The target is a carrier domain-containing protein from Nitrospina sp.

Target sequence, which may be one domain of the protein: MSNVEIDREKIVSELIHFFQTEFPNPGIELTRTSDLPSLFLIDSLRVLTTVIHLEQQFGISLVESDINADIFQNIESLTNFVLTKLSTT

Starting nanobody, numbered sequentially rather than by an antibody scheme: QVQLQESGGGLVQAGGSLRLSCAASGRTLSTYAFGWFRQAPGKEREFVAAVRRNGFPLYNADSVKGRFTISRDNAKNTVSLQMNSLKPEDTAVYYCAALGVPRGSYESEIYWGQGTQVTVSS

Backbone model:
Amino acid sequence: MSNVEIDREKIVSELIHFFQTEFPNPGIELTRTSDLPSLFLIDSLRVLTTVIHLEQQFGISLVESDINADIFQNIESLTNFVLTKLSTT
Amino acid sequence: QVQLQESGGGLVQAGGSLRLSCAASGRTLSTYAFGWFRQAPGKEREFVAAVRRNGFPLYNADSVKGRFTISRDNAKNTVSLQMNSLKPEDTAVYYCAALGVPRGSYESEIYWGQGTQVTVSS
Repeated sequence: MSNVEIDREKIVSELIHFFQTEFPNPGIELTRTSDLPSLFLIDSLRVLTTVIHLEQQFGISLVESDINADIFQNIESLTNFVLTKLSTT
Repeated sequence: QVQLQESGGGLVQAGGSLRLSCAASGRTLSTYAFGWFRQAPGKEREFVAAVRRNGFPLYNADSVKGRFTISRDNAKNTVSLQMNSLKPEDTAVYYCAALGVPRGSYESEIYWGQGTQVTVSS
């Protein structure tokens, strides 16, 4: 099924589920403002896995400048980035 | 299942070049992105470069930007890493990886090669 529109809450929910499933961290409640680099994105394989997921799940394309600490800081910053990419593609 | 075989490693002087190759077998490459990782003695495995399913580069690690170029040939099921301006700190075992996250799934598929040694002498 193709989906040409994804709202903010749907993106937030899908990202939270992705991080909890792919990078389990028992005892940590993942929220929109949880610090991803320290809690989940602790190595470069996890960063790459996340980049691939963003492209394949949301149908967006990242460039090298998109892979930075500001965008990957938390669920809220990733959600804003995905929404921006969907609006400009 | 995907099987990956790296080749092209060796000993090279600083400033030199090497080209690594990764051959895939057992599956088509068209469903996976590919990456190169490396691991130096006493360090964790780190990302080097990745290329998309469509053959365009995805991104490189900062430490190798401008020096390394990843490419893939979907017809030959190969992925290559051109390494120029090599430095002693590039010394590591280099691993090819095939990565995919099936649509509608939150679990990634990751396949690793066995690695090829690159040693850069000063």

Every structure and every effect on binding described here is a computer prediction, not a measurement.

The first step applies Tyr59Asn to CDR2 of the starting nanobody, which serves as the reference, the best design so far. The variant ranks worse. The binder's Tyr59 lies against target residues Leu48, Val51, Glu64 and Ile67, a largely nonpolar patch well suited to an aromatic ring. With asparagine the complex cannot be modelled reliably, so its new contacts are unknown, but a short, polar amide is probably poor cover for this surface.

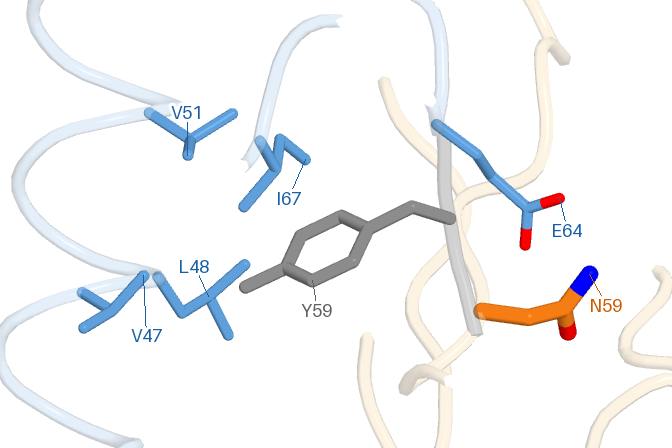
Tyr59Asn is laid onto the reference pose near target Leu48, Val51, Glu64 and Ile67, with the old side chain gray, the new one orange and target residues blue. In every panel, a dashed line is a polar contact in that particular model; the text follows the consensus of the predictions, so the two can differ.

The next step, Tyr106Leu in CDR3, leaves the ranking about the same. The tyrosine rests on the target's His17, Phe18, Thr21 and His53, whereas leucine only grazes Thr21 and Glu22. Since so much packing disappears without an evident penalty, the ring seems to contribute less than its contacts suggest. The starting design remains the reference.

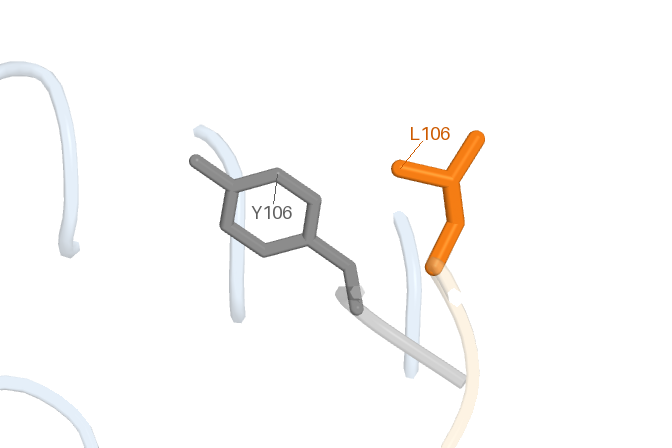
Tyr106Leu is shown with the old binder laid onto the new pose, and no target residue is close enough to be drawn.

With Arg52Gly/Arg53Phe in CDR2, the nanobody is predicted to bind worse. In the reference, Arg52 packs against the target's Glu55, forms a salt bridge with it and donates a hydrogen bond to the backbone of Leu62, while Arg53 leans on target Gln56. The variant has no dependable binding pose. Glycine can supply neither the charge nor the reach of Arg52, which is a plausible cause, although the phenylalanine may share the responsibility.

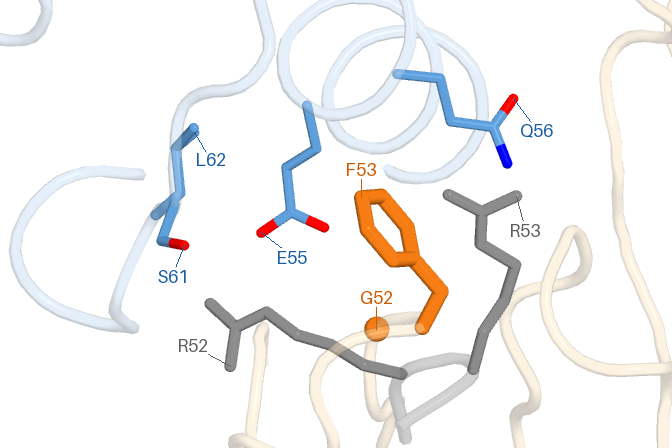
Arg52Gly/Arg53Phe is shown with target Glu55, Gln56, Ser61 and Leu62.

Leu58Val/Ser105Tyr pairs a CDR2 mutation with one in CDR3, and the modelled interface deteriorates sharply. The binder's Leu58 normally meets target Val51, and Ser105 has no lasting contact with the target. The variant's position on the target is uncertain. Valine may be too short to reach Val51, or the bulky tyrosine may disturb CDR3, and this step cannot separate the two.

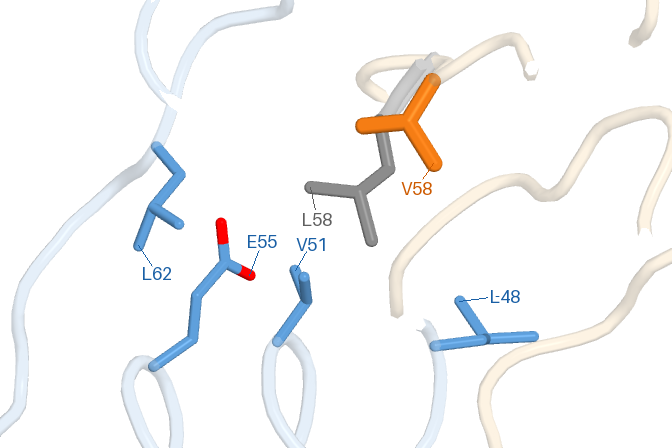
Leu58Val is laid onto the reference pose beside target Leu48, Val51, Glu55 and Leu62.

Tyr59Phe, tried alone, is inferior by the score. The new ring still touches the target's Leu48, Glu64 and Ile67, but no longer Val51. The two side chains differ only by a hydroxyl, so that group may extend the packing or help set the angle of the ring. Aromatic character alone does not appear sufficient here.

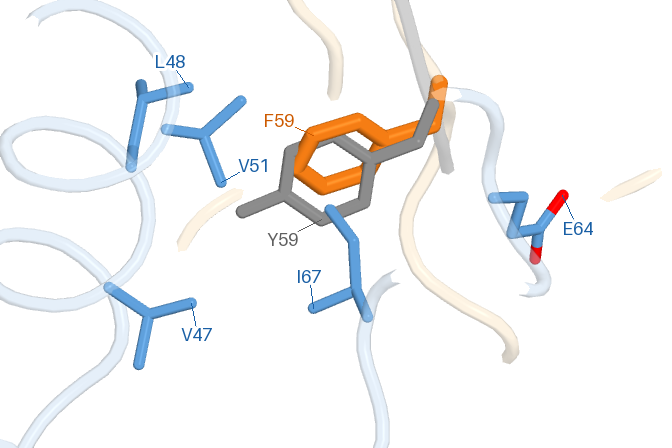
Tyr59Phe is shown among target Val47, Leu48, Val51, Glu64 and Ile67.

The combination Tyr59Arg/Tyr106His ranks much worse. It replaces both the ring over target Leu48, Val51, Glu64 and Ile67 and the ring beside target Phe18 and His53, and no trustworthy pose emerges. Arginine might in principle pair with Glu64, but it also brings a charge to nonpolar neighbours. The earlier single mutations make position 59 the likelier source of the loss, though histidine at 106 is not tested separately.

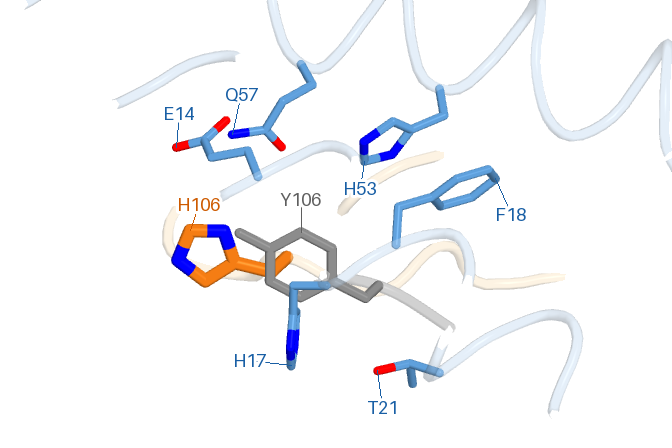
Tyr106His is shown with target His17, Phe18, Thr21 and His53 among the surrounding residues.

Arg52Val/Leu58Ser, both in CDR2, is expected to reduce affinity greatly. Valine cannot reproduce the salt bridge from Arg52 to target Glu55 or its hydrogen bond to the Leu62 backbone. Serine offers little of the nonpolar surface that Leu58 presents to target Val51. The model finds no convincing placement for this variant, and either mutation, or both, could account for that.

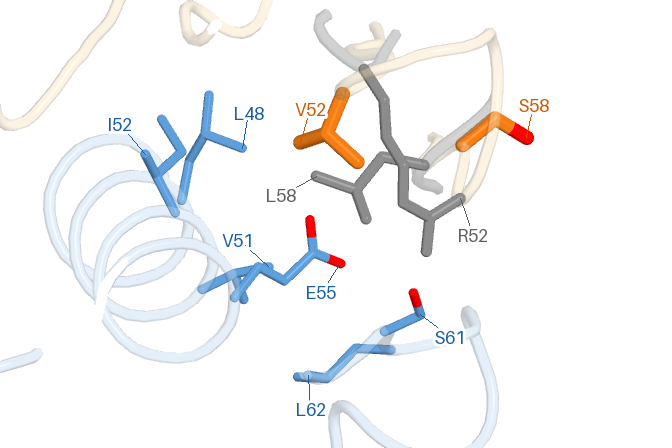
Arg52Val/Leu58Ser is shown near target Val51, Glu55 and Leu62.

For Arg52Gln/Leu99Pro, the predicted binding is far worse. Glutamine can donate hydrogen bonds, but it is shorter than arginine and has no charge to offer target Glu55. In CDR3, Leu99 covers target Leu48 and Ile52, and a proline there restricts the backbone and removes an amide hydrogen, which could reshape the loop. With the pose unresolved, these remain possible explanations. The reference is still the starting design.

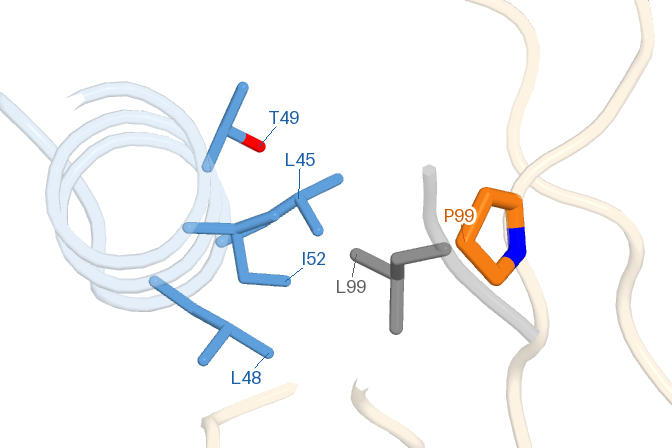
Leu99Pro is laid onto the reference pose next to target Leu45, Leu48, Thr49 and Ile52.

The next step introduces Ala33Thr/Arg103Pro, and the modelled interface improves. In CDR1, Thr33 sits against the target's Ile52 just as alanine does. In CDR3, neither arginine nor proline at 103 makes a persistent contact with the target. The contacts therefore do not explain the gain. Threonine may fill the space beside Ile52 more closely, or proline may steady the loop. Both mutations are carried forward in the new reference.

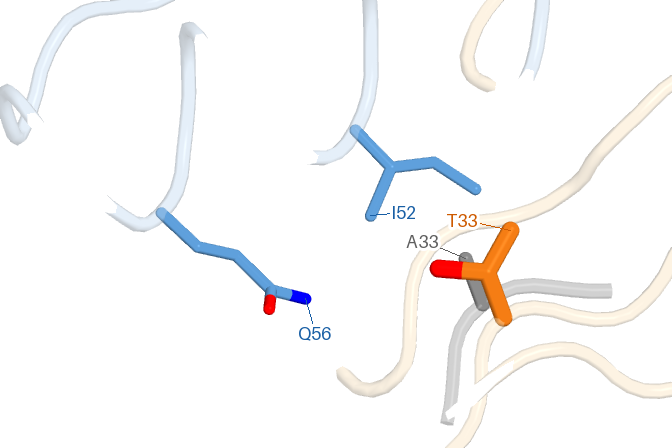
Ala33Thr is shown beside target Ile52 and Gln56.

Tyr59Phe is now made in this new background, where it ranks far worse. As before, the ring keeps the target's Leu48, Glu64 and Ile67 and loses Val51. This time the neighbouring framework residue, Asn60, also loses its backbone hydrogen bond to target Glu64. The tyrosine may thus help to seat the adjoining stretch of the binder as well as making contacts of its own.

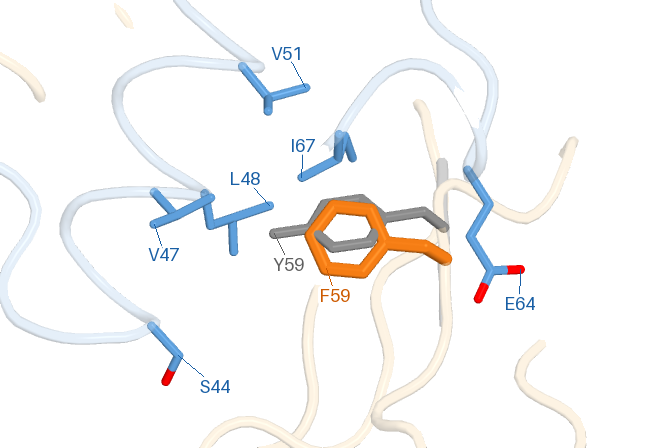
Tyr59Phe is shown in the updated background with target Leu48, Val51, Glu64 and Ile67.

Tyr59Leu/Ile110Met is predicted to bind much worse. Leu59 retains only target Glu64, giving up Leu48, Val51 and Ile67, and the backbone hydrogen bond from the binder's Asn60 is again lost. In CDR3, methionine at 110 keeps the contact that isoleucine has with target Leu45, and Val101 gains one with target His53. The visible damage centres on position 59, suggesting that a branched aliphatic chain cannot stand in for the flat ring, although an effect of methionine is not excluded.

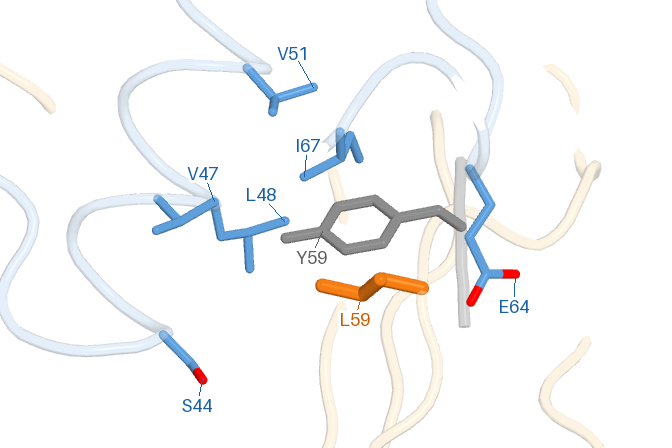
Tyr59Leu is shown near target Leu48, Val51, Glu64 and Ile67.

After Thr33Arg/Arg53Leu, the modelled interface deteriorates severely. In the reference, the binder's Thr33 packs against target Ile52, while Arg53 now only brushes target Gln56. The variant cannot be placed with confidence. A long, charged arginine may not fit where small side chains meet the nonpolar Ile52, but the leucine at 53 could also contribute.

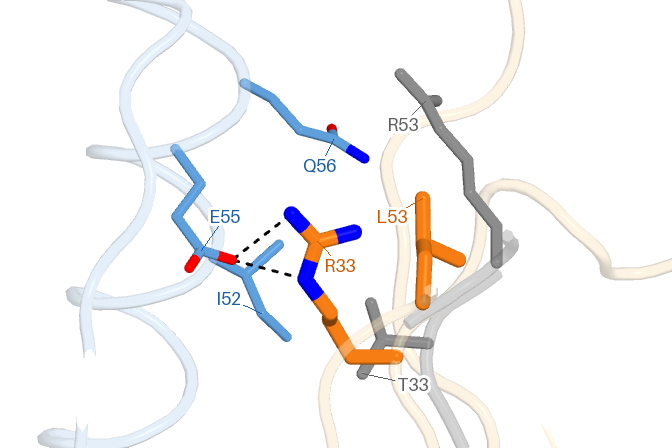
Thr33Arg/Arg53Leu is shown with target Ile52, Glu55 and Gln56.

The conservative mutation Arg53Lys makes no appreciable difference to the ranking. Lysine keeps the positive charge but gives up the arginine's faint contact with target Gln56. That contact appears dispensable, although the step does not reveal whether the charge matters. The reference keeps Arg53.

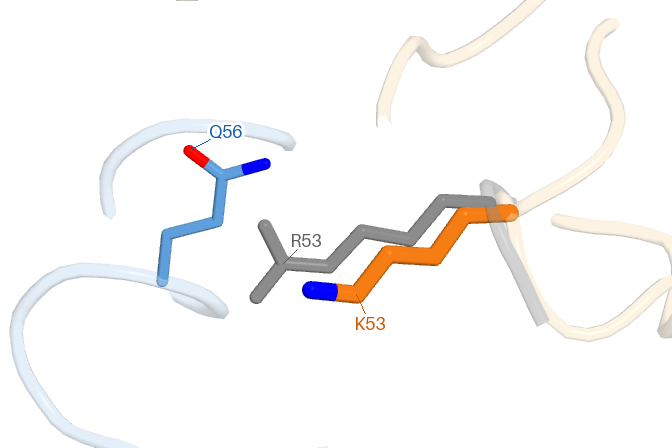
Arg53Lys is shown beside target Gln56.

Tyr59Ile/Leu99Arg is far inferior by the score. Isoleucine removes the binder's ring from target Leu48, Val51, Glu64 and Ile67, and arginine puts a charge where Leu99 covers target Leu48 and Ile52. No reliable complex results. Both mutations alter the covering of the same nonpolar face, and burying a charge there would probably be costly, but neither can be blamed alone.

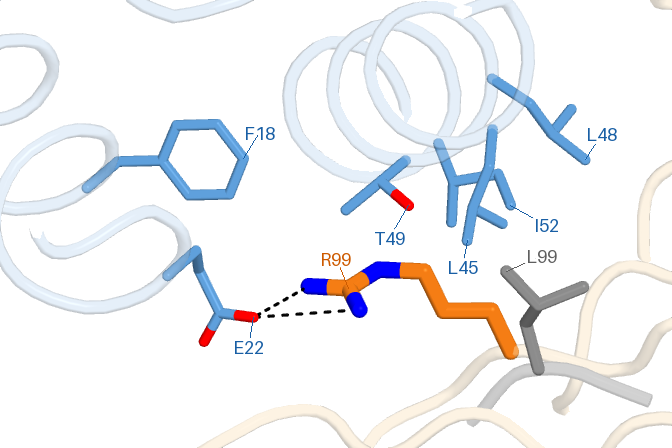
Leu99Arg is shown with target Leu45, Leu48, Thr49 and Ile52 among its neighbours.

Leu99Val/Ile110Thr, both in CDR3, is expected to enhance affinity. Val99 keeps target Ile52 but releases Leu48, and Thr110 preserves the contact with target Leu45. Elsewhere in the binder, framework Phe37 gains a contact with target Ser44, while Val101 packs against Ile52 and restores a backbone hydrogen bond to Gln56 seen in the starting design. The smaller side chains may let the surfaces settle closer together, though their separate effects are unknown. The pair joins Ala33Thr/Arg103Pro in the new reference.

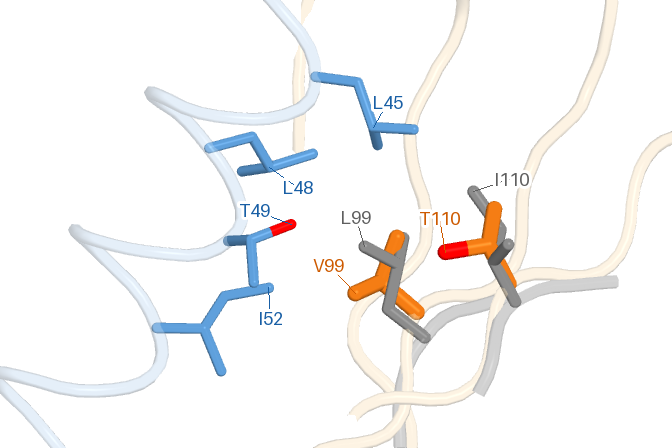
Leu99Val/Ile110Thr is shown against target Leu45, Leu48, Thr49 and Ile52.

With the single CDR3 mutation Ser108Tyr, the design ranks better. Serine hydrogen-bonds to target Glu22 through both its side chain and a backbone interaction. Tyrosine keeps the backbone bond, trades the other for a hydrogen bond to target His53, and packs against Phe18, Glu22, Thr49, Ile52 and His53. A large ring with a polar tip seems well matched to this mixture of nonpolar and polar groups.

The binder's Glu107 also comes to rest on target Thr21. In exchange, the binder's Ala50 loses target Leu48, and Val101 loses its contacts with Ile52 and Gln56, but the new packing apparently outweighs these losses. Ser108Tyr is added to the reference.

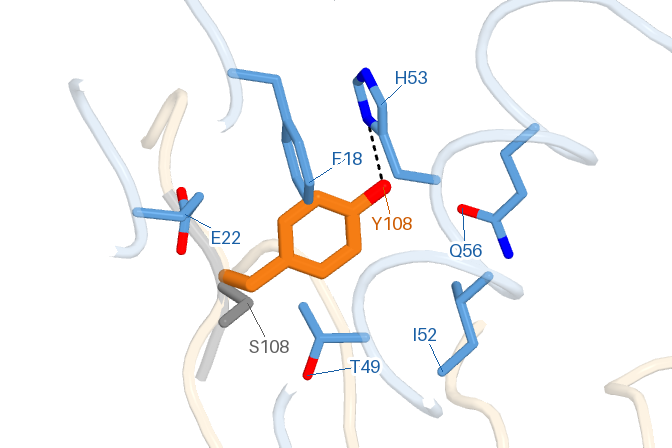
Ser108Tyr is shown among target Phe18, Glu22, Thr49, Ile52 and His53.

Leu58Val is next made on its own, and the variant is predicted to bind far worse. The reference leucine reaches target Val51, whereas with valine the binding pose becomes uncertain. Valine is shorter and branches closer to the backbone, so it may fall short of Val51 or alter the shape of CDR2. This mutation alone suffices for a large loss in this background, which makes position 58 a likely contributor in the earlier pairs containing valine or serine there.

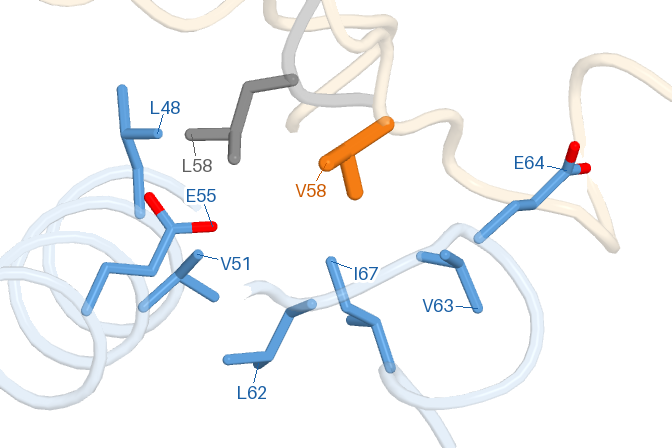
Leu58Val is laid onto the reference pose near target Leu48, Val51, Glu55 and Leu62.

Arg53Ser/Thr110Ser ranks much worse. Ser53 lacks the arginine's marginal contact with target Gln56, Ser110 still touches target Leu45, and the binder's Glu107 loses target Thr21. These modest changes do not readily explain so large a fall. Lysine at 53 also lacks the Gln56 contact without penalty, so the cause more likely lies in the missing charge or length at 53, the missing methyl group at 110, or both. Neither mutation is kept.

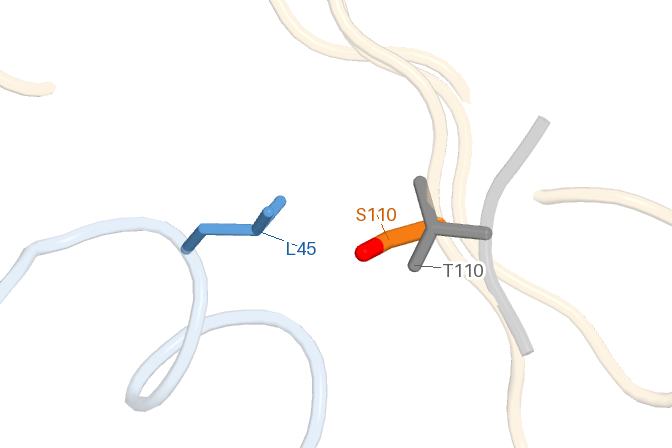
Thr110Ser is shown beside target Leu45.

The best design overall carries Ala33Thr/Leu99Val/Arg103Pro/Ser108Tyr/Ile110Thr. It ranks far better than the starting nanobody, and its interface is predicted with confidence.

Final sequence: QVQLQESGGGLVQAGGSLRLSCAASGRTLSTYTFGWFRQAPGKEREFVAAVRRNGFPLYNADSVKGRFTISRDNAKNTVSLQMNSLKPEDTAVYYCAAVGVPPGSYEYETYWGQGTQVTVSS

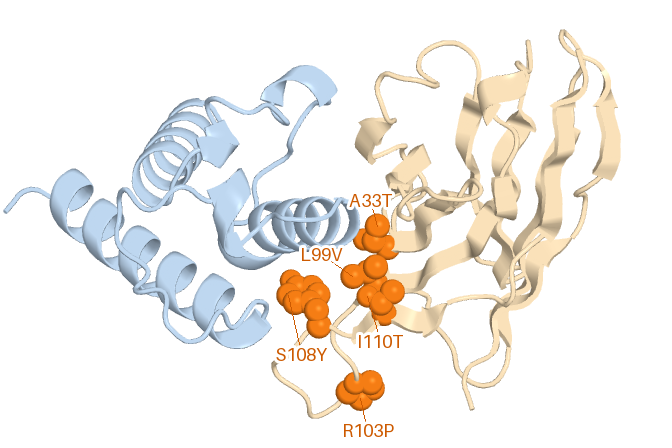
The whole final complex is shown with the target pale blue, the binder pale orange and the side chains that differ from the start as orange spheres.

Against this target, the predictions favor a binder that covers the nonpolar helical face formed by Leu45, Leu48, Val51 and Ile52 with closely fitting side chains. The binder's Phe37, Phe47 and Trp112 provide framework packing around Leu45 and Leu48, though none is varied here. Compact residues suit the neighbouring sites, with Thr33 and Val99 on target Ile52 and Thr110 on Leu45. In CDR2 the predictions favor leucine at 58 and tyrosine at 59, where even phenylalanine falls short. In CDR3 they favor tyrosine at 108, which combines broad packing with hydrogen bonds to target Glu22 and His53.

The favored design also keeps Arg52 paired with target Glu55 and the Leu62 backbone, and Asn60 bonded to target Glu64. Pro103 is retained, with no steady contact of its own. Position 106 tolerates leucine in the starting background, and position 53 tolerates lysine. The clearest changes to avoid are shortening Leu58 and replacing Tyr59. On the weaker evidence of paired mutations, the predictions also disfavor replacing Arg52, placing arginine at 33 or 99, placing proline at 99, and trimming positions 53 and 110 to serine together.